The starting design, a 73-residue minibinder, laid a four-stranded sheet against an Imm8 family immunity protein from Hyphomicrobiales. All structures and binding effects described here were computed, and would need experiments to confirm them.

Target sequence: MIAEVKSIDLIDHENWAYWPDDVEDFCVAAEAMIGPLGEDGAEIFSFEVCTPKWFSKNRLGLAAFARNIVFVSEYDEQAVKNLVYEIARKADGNSWNEVANKLSRYLRWEFEDYQAPDPSSV

Starting binder sequence: SFKFEILEAFRYDDDDNVYAVFIMRVEEGDKIFNVIGYKSDGKISIYVNAKDVDEEELKEEAKKVIKKYLEEN

Here is the predicted structure of the unmutated complex.
Amino acid sequence: MIAEVKSIDLIDHENWAYWPDDVEDFCVAAEAMIGPLGEDGAEIFSFEVCTPKWFSKNRLGLAAFARNIVFVSEYDEQAVKNLVYEIARKADGNSWNEVANKLSRYLRWEFEDYQAPDPSSV
Amino acid sequence: SFKFEILEAFRYDDDDNVYAVFIMRVEEGDKIFNVIGYKSDGKISIYVNAKDVDEEELKEEAKKVIKKYLEEN
């Protein structure tokens, strides 16, 4: 089973209509719709697109977690998409849950917490 | 003077590029802080948000730690 990226979008910016004041200093919320190749439907995988400069200023304080962050050196829509495509290309498996678990190493899978005693499942 | 511990390492290799992100804890005497290392396109950059440190020395030492880690892993 192979993952197919159906779409990649910024959460609050239609058609990537976003431009940071500093292309090396930003963080923006994004999501990818990813599902099995050759099947209709997809699940949501969310992440932040950040530069290391932004992250060092805003997230490296007391606790630094880089989970669900796609890092780029500067704002570049195609660079973000290419990284998500590479993550998806390498996430193969015998079932969708196996594929989705591989994707969840890099991206927040919407069902990531379903099998844990989870205080925040949606 | 600087003591490093790699807290998180995300390696992502493609056909021609090594993409890697490192979160490292740094100790210098009584100071404890974190840095981020970023490798893309054969270049390693270090980003720090800490007061009263020799950033030039810190960045050079952090790059050495990352290079050694990548050679061993």
């Amino acid at each position: 089973m192979i993952a197919e990226v159906k779409s990649i979008d910024l959460i609050d910016h239609e058609n990537w209509a976003y431009w940071p004041d500093d292309v090396e200093d930003f963080c923006v919320a994004a999501e990818a719709m990813i599902g099995p190749l050759g099947e209709d439907g997809a699940e949501i995988f969310s992440f932040e697109v950040c530069t290391p400069k932004w992250f060092s200023k805003n997230r490296l304080g007391l606790a630094a977690f880089a989970r669900n962050i796609v890092f780029v050196s500067e704002y570049d829509e195609q660079a973000v998409k290419n990284l998500v495509y590479e993550i998806a290309r390498k996430a193969d498996g015998n079932s969708w849950n196996e594929v989705a678990n591989k994707l969840s190493r890099y991206l927040r899978w919407e069902f990531e917490d379903y099998q844990a005693p989870d205080p925040s499942s949606v | 003077s600087f003591k490093f511990e790699i807290l998180e390492a995300f390696r992502y290799d493609d056909d021609d590029n090594v993409y890697a992100v490192f979160i490292m804890r740094v100790e210098e005497g009584d100071k404890i802080f974190n840095v981020i290392g970023y490798k893309s396109d054969g270049k390693i950059s270090i980003y720090v948000n800490a007061k009263d440190v020799d950033e030039e020395e810190l960045k050079e030492e952090a790059k050495k730690v990352i290079k050694k880690y990548l050679e061993e892993n």

The binder's Val21, Ile23, Asn34, Ile36, Tyr38 and Tyr47 covered a hydrophobic patch formed by target Pro52, Phe55, Leu60 and Phe71. The binder's first strand ran from the target loop at Phe65 and Ala66 to the helix bearing Glu86, Ile87 and Lys90. Each mutant was made from, and compared with, the best design so far, called the reference.

Tyr38→His, in the third strand, was predicted to bind far more weakly. The tyrosine had rested against target Pro52, Phe71, Val72 and Ser73, and the mutant could not be placed reliably. A smaller, more polar ring probably covered this surface poorly.

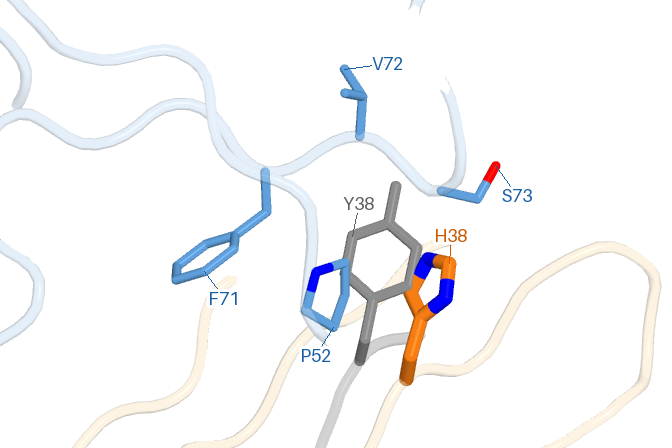
Tyr38→His beside target Pro52, Phe71, Val72 and Ser73, with the old side chain gray, the new one orange and target residues blue. Dashes in these pictures mark polar contacts in a single prediction; the discussion ignores those that don't recur across predictions.

Tyr19→Val, in the second strand, left predicted affinity about the same and was not kept. A hydrogen bond to the backbone of target Phe71 gave way to a nonpolar contact with Leu83, perhaps an even trade.

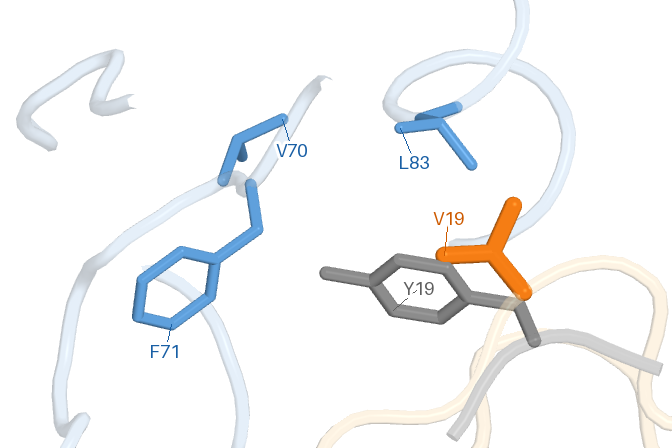
Tyr19→Val with target Val70, Phe71 and Leu83.

With Ile36→Thr, in the third strand, predicted affinity fell sharply. Isoleucine had sat among target Pro52, Phe55, Leu60 and Phe71, whereas the mutant had no dependable binding geometry. Threonine has similar branching, so its smaller size and the cost of burying a hydroxyl were the likely problems.

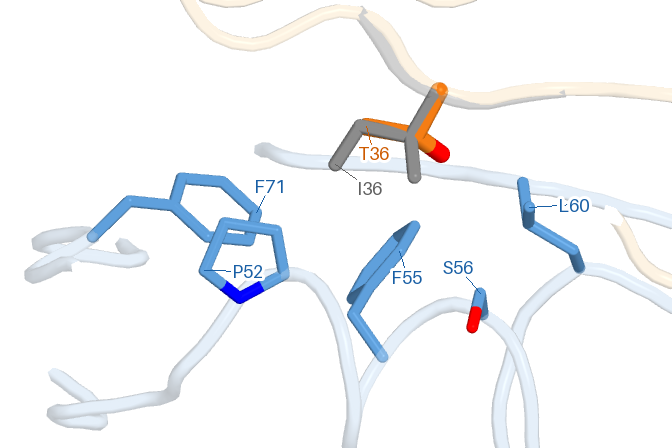
Ile36→Thr laid onto the earlier pose, with target Pro52, Phe55, Leu60 and Phe71.

Glu8→Ile + Phe10→Trp, both in the first strand, was computed to be strongly unfavorable. Glu8 had touched target Phe65 and hydrogen-bonded to the backbone of Ala66, a residue that binder Phe10 also contacted. The mutant's placement was uncertain. Either the loss of a polar side chain or the bulk of tryptophan could have been responsible.

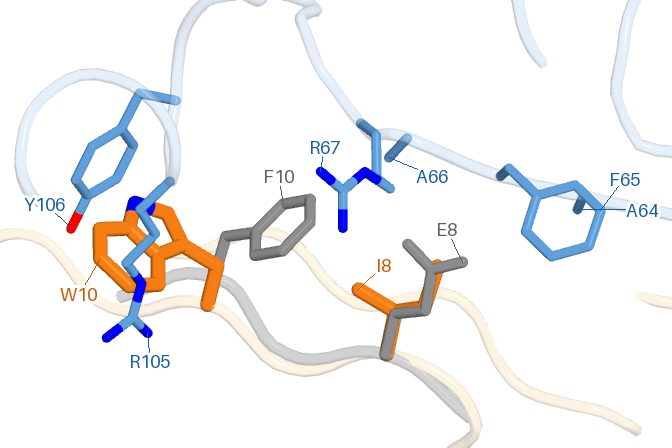
Glu8→Ile + Phe10→Trp laid onto the earlier pose, near target Phe65, Ala66, Arg67 and Tyr106.

Asp41→Asn made no appreciable difference to predicted binding. Neither residue at this loop position kept contact with the target, which may explain why the charge mattered little.

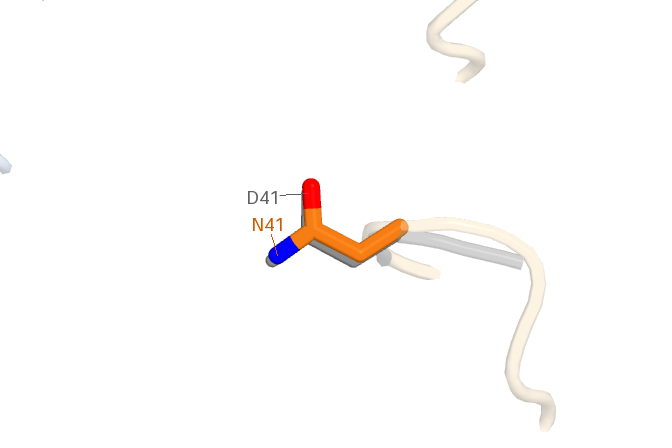
Asp41→Asn, with no target residue near enough to draw.

Phe10→Thr + Asp13→Glu was about level with the reference by the score and was not retained. Threonine gave up the contact with target Ala66, but binder Glu8 picked one up, possibly compensating. Position 13, also in the first strand, still bonded to target Lys90 through its own backbone, which requires no particular side chain.

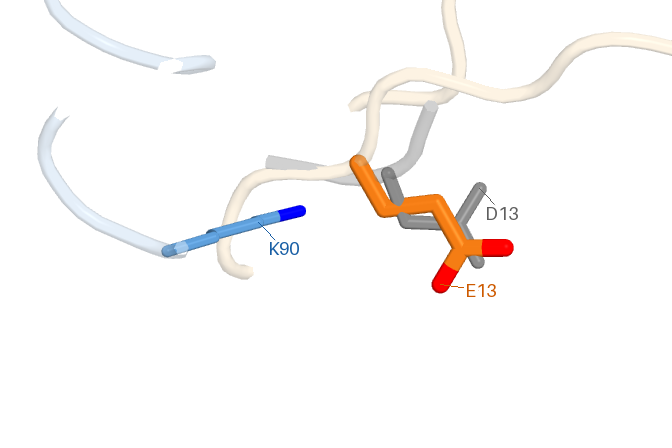
Asp13→Glu beside target Lys90.

The loop replacement Asn49→Leu was predicted to bind much worse. Asparagine had only grazed target Ser56 and Lys57, yet the mutant yielded no trustworthy complex. Leucine may have suited these polar neighbors poorly, but such light contacts did not explain the size of the loss.

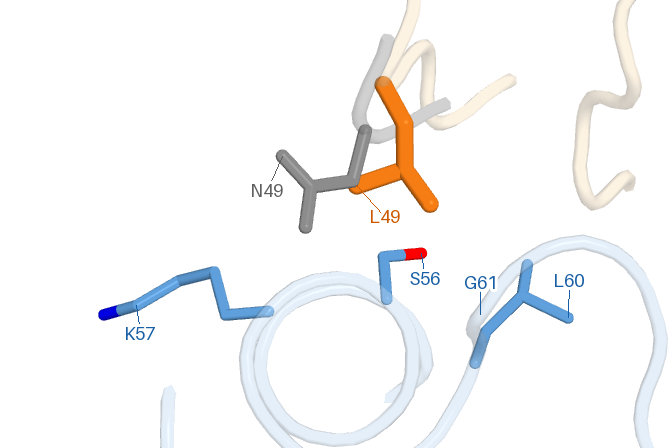
Asn49→Leu near target Ser56, Lys57, Leu60 and Gly61.

Tyr47→Val, in the fourth strand, was far inferior by the score. The tyrosine had lain against target Pro52 and Lys53, and without it the binder's position was unresolved. An aromatic ring offers a broad face to proline and to lysine's carbon chain, and valine was probably too short to substitute.

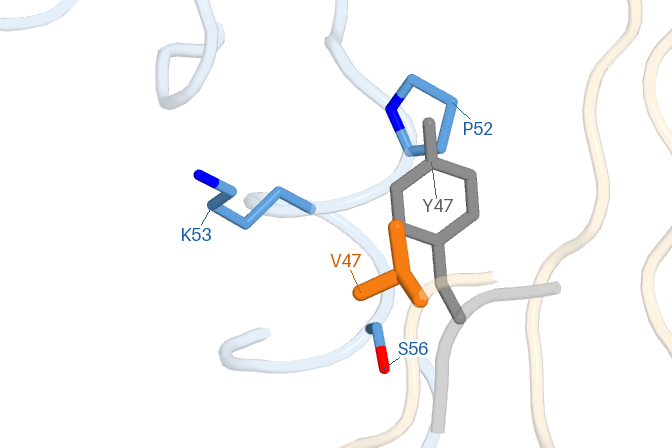
Tyr47→Val with target Pro52, Lys53 and Ser56.

Ile36→Leu was predicted to bind more tightly and became the reference. Leucine touched the same target residues as isoleucine: Pro52, Phe55, Leu60 and Phe71. The contacts alone therefore did not explain the gain, though branching farther from the backbone may have fitted the patch better while keeping the hydrophobic bulk that threonine lacked.

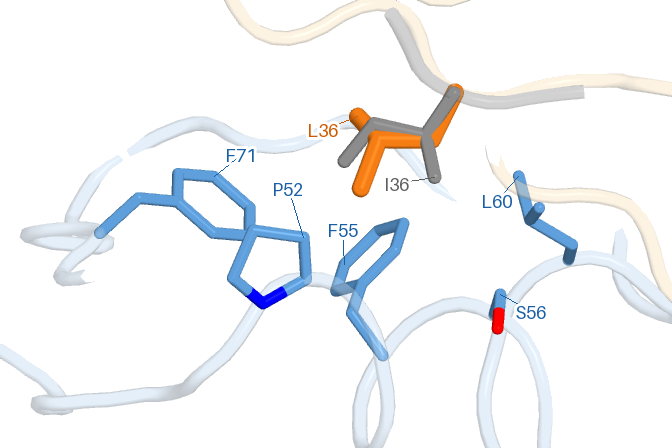
Ile36→Leu among target Pro52, Phe55, Leu60 and Phe71.

Predicted affinity fell with Phe10→Lys + Tyr38→Leu. The binder sat differently, with Lys10 forming a salt bridge to target Glu24 in place of the old contact with Ala66. Leu38 merely brushed target Leu60, whereas tyrosine had covered Pro52, Phe71 and Ser73. This agreed with a need for tyrosine at position 38, although the two replacements could not be judged separately.

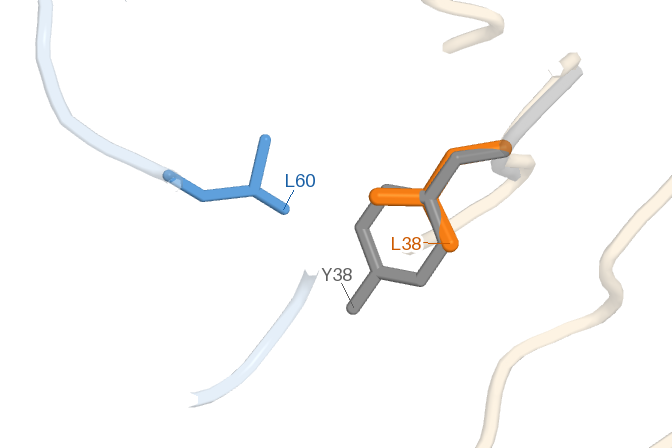
Tyr38→Leu near target Leu60, with the old binder laid onto the new pose.

Tyr12→Ile + Tyr19→Ile was computed to be favorable, and both replacements joined Leu36 in the reference. Tyr12, in the first strand, had by then been touching target Leu83 and Ile87; Ile12 met Glu86 and Ile87. Binder Ile19 reached target Leu83, whereas Tyr19 had no longer held a lasting contact. Compact aliphatic side chains may have fitted this helix face better together. Valine at position 19 had also reached Leu83 without benefit, so that contact alone was an unlikely explanation.

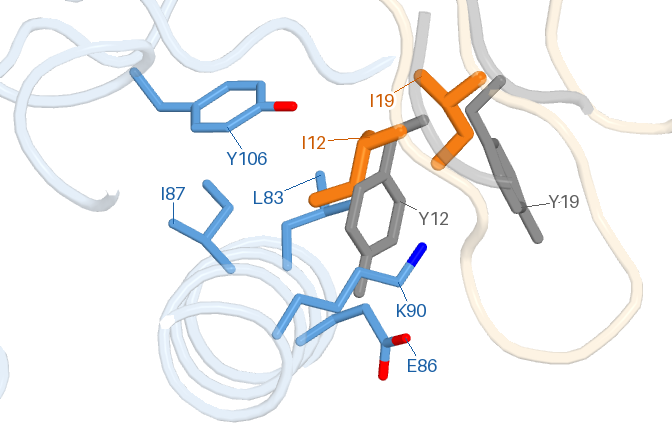
Tyr12→Ile + Tyr19→Ile with target Leu83, Glu86, Ile87, Lys90 and Tyr106.

Asp13→Lys + Val48→Ile was computed to be roughly neutral and was left behind. The bond from the binder's backbone to target Lys90 survived the charge reversal, and loop position 48 stayed out of the interface. Contacts of binder Phe10 with target Arg67 and of binder Leu36 with target Phe71 disappeared at no evident cost.

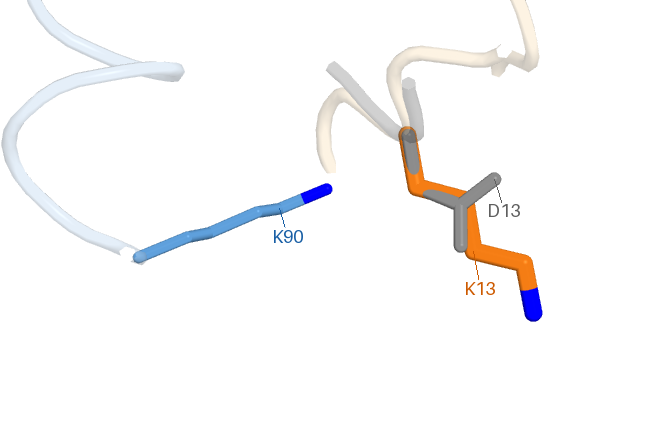
Asp13→Lys beside target Lys90.

The Glu8→Tyr mutant was predicted to bind more weakly. Tyrosine leaned on target Ala66 but lost glutamate's hydrogen bond to that backbone and its contact with Phe65. Nearby, binder Phe10 parted from target Ala66 and Arg67, and the backbone of binder Arg11 lost its bond to target Tyr106. New contacts from binder Ile12 to target Lys90 and from binder Ile23 to target Ala64 apparently could not offset this loosening of the first strand.

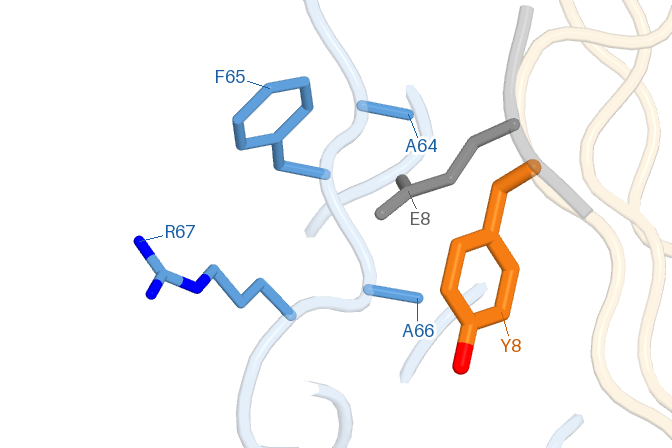
Glu8→Tyr with target Ala64, Phe65, Ala66 and Arg67.

With Arg11→Lys + Asp30→Glu, predicted affinity held steady, and the reference stayed as it was. Both replacements conserved charge. Position 11 kept its main-chain bond to target Tyr106, while loop position 30 had no persistent target contact before or after.

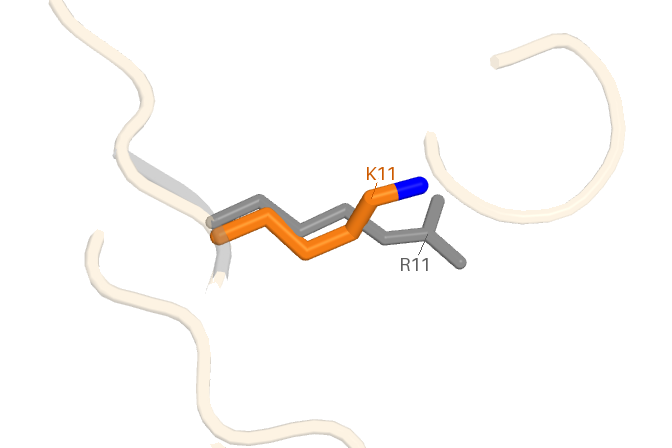
Arg11→Lys, with no target residue near enough to draw.

Predicted affinity rose with Phe10→Gln + Val21→Ala, which became the reference. Glutamine exchanged contacts with target Ala66 and Arg67 for a hydrogen bond to the backbone of Ile69. Ala21, in the second strand, still touched target Phe71. Binder Ile12 also gained target Leu83, and binder Ile23 gained target Ala64 and Phe65. The new bond and the reduced bulk may have let the sheet settle closer, but neither replacement was tested alone.

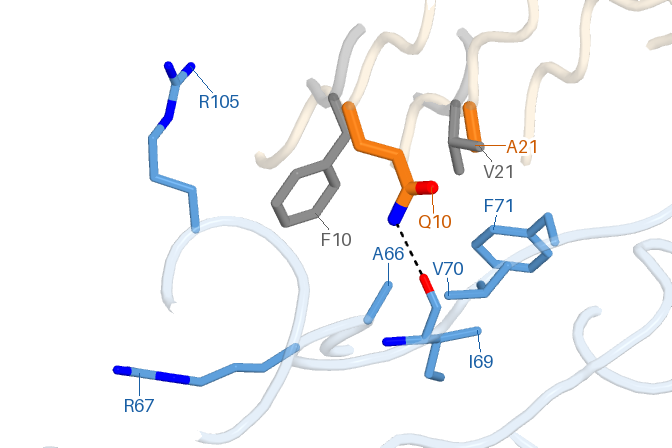
Phe10→Gln + Val21→Ala with target Ala66, Arg67, Ile69 and Phe71.

Ile44→Leu, in the fourth strand, was predicted to bind about as well as the reference and was not adopted. Neither side chain engaged the target consistently, so the change in branching presumably had little to act on.

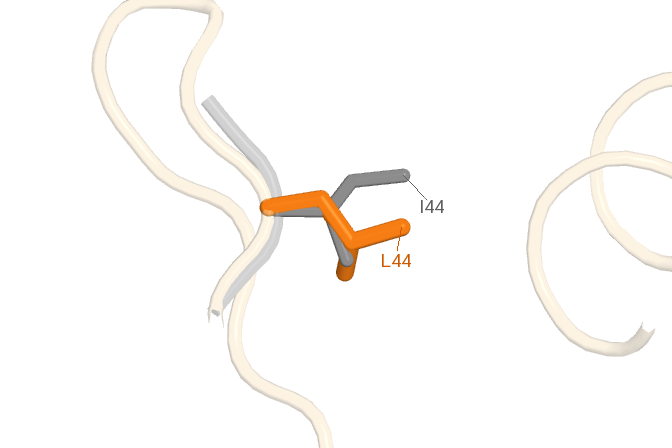
Ile44→Leu, with no target residue near enough to draw.

Glu8→Phe + Asn34→Leu was predicted to bind far worse. Phe8 still touched target Ala66, though no longer Phe65, and Leu34 in the third strand still touched target Leu60. Neither could make the former hydrogen bonds to the target backbone, at Ala66 and Gly61 respectively. Binder Ile23 also lost target Phe65, and binder Arg25 lost its bond to the backbone of target Leu62. Nonpolar contact seemed a poor substitute for hydrogen bonding along this loop.

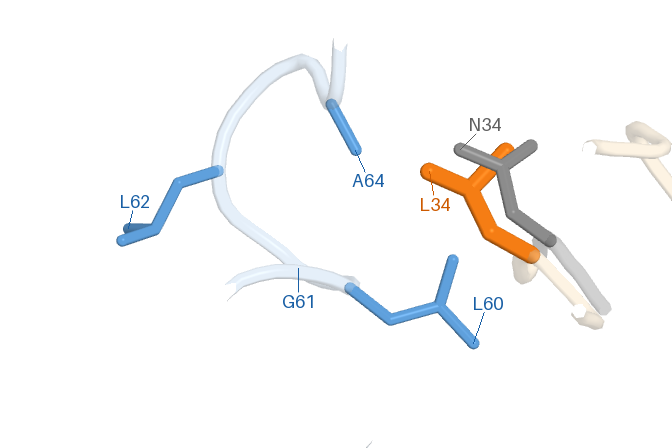
Asn34→Leu with target Leu60, Gly61, Leu62 and Ala64.

The best design overall carried Phe10→Gln + Tyr12→Ile + Tyr19→Ile + Val21→Ala + Ile36→Leu. It was predicted to bind far better than the start, and its interface was modelled with confidence.

Final binder sequence: SFKFEILEAQRIDDDDNVIAAFIMRVEEGDKIFNVLGYKSDGKISIYVNAKDVDEEELKEEAKKVIKKYLEEN

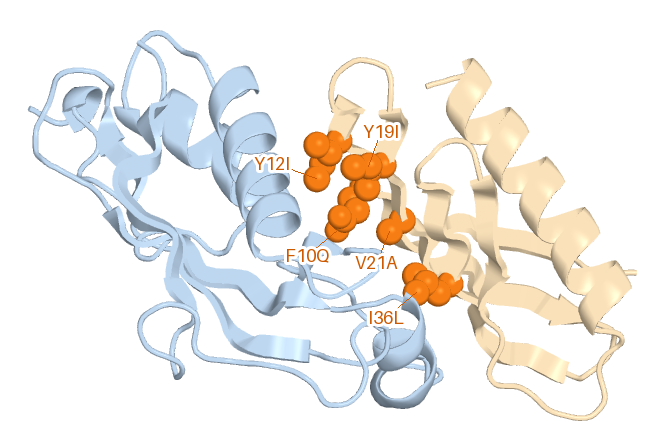
The final complex, with the target pale blue, the binder pale orange and side chains that differ from the start as orange spheres.

For this target, the predictions favored a hydrophobic center over its Pro52, Phe55, Leu60 and Phe71, supplied by binder Leu36 with Ile23, Tyr38 and Tyr47 around it. They also favored isoleucines at binder positions 12 and 19, toward the target helix bearing Leu83 and Ile87, and Gln10 together with a small Ala21, each supported only as a pair. Around the center, the preferred design offered polar side chains to the target's backbone through Glu8, Gln10, Arg25, Asn34, Tyr38 and Asn49. Binder positions 11 and 13, which bonded through their own backbone, tolerated the replacements tried, as did 30, 41, 44 and 48. The predictions argued against a small polar residue at 36, shrinking the tyrosines at 38 and 47, and putting hydrophobic or aromatic residues at 8 or leucine at 49 and possibly 34.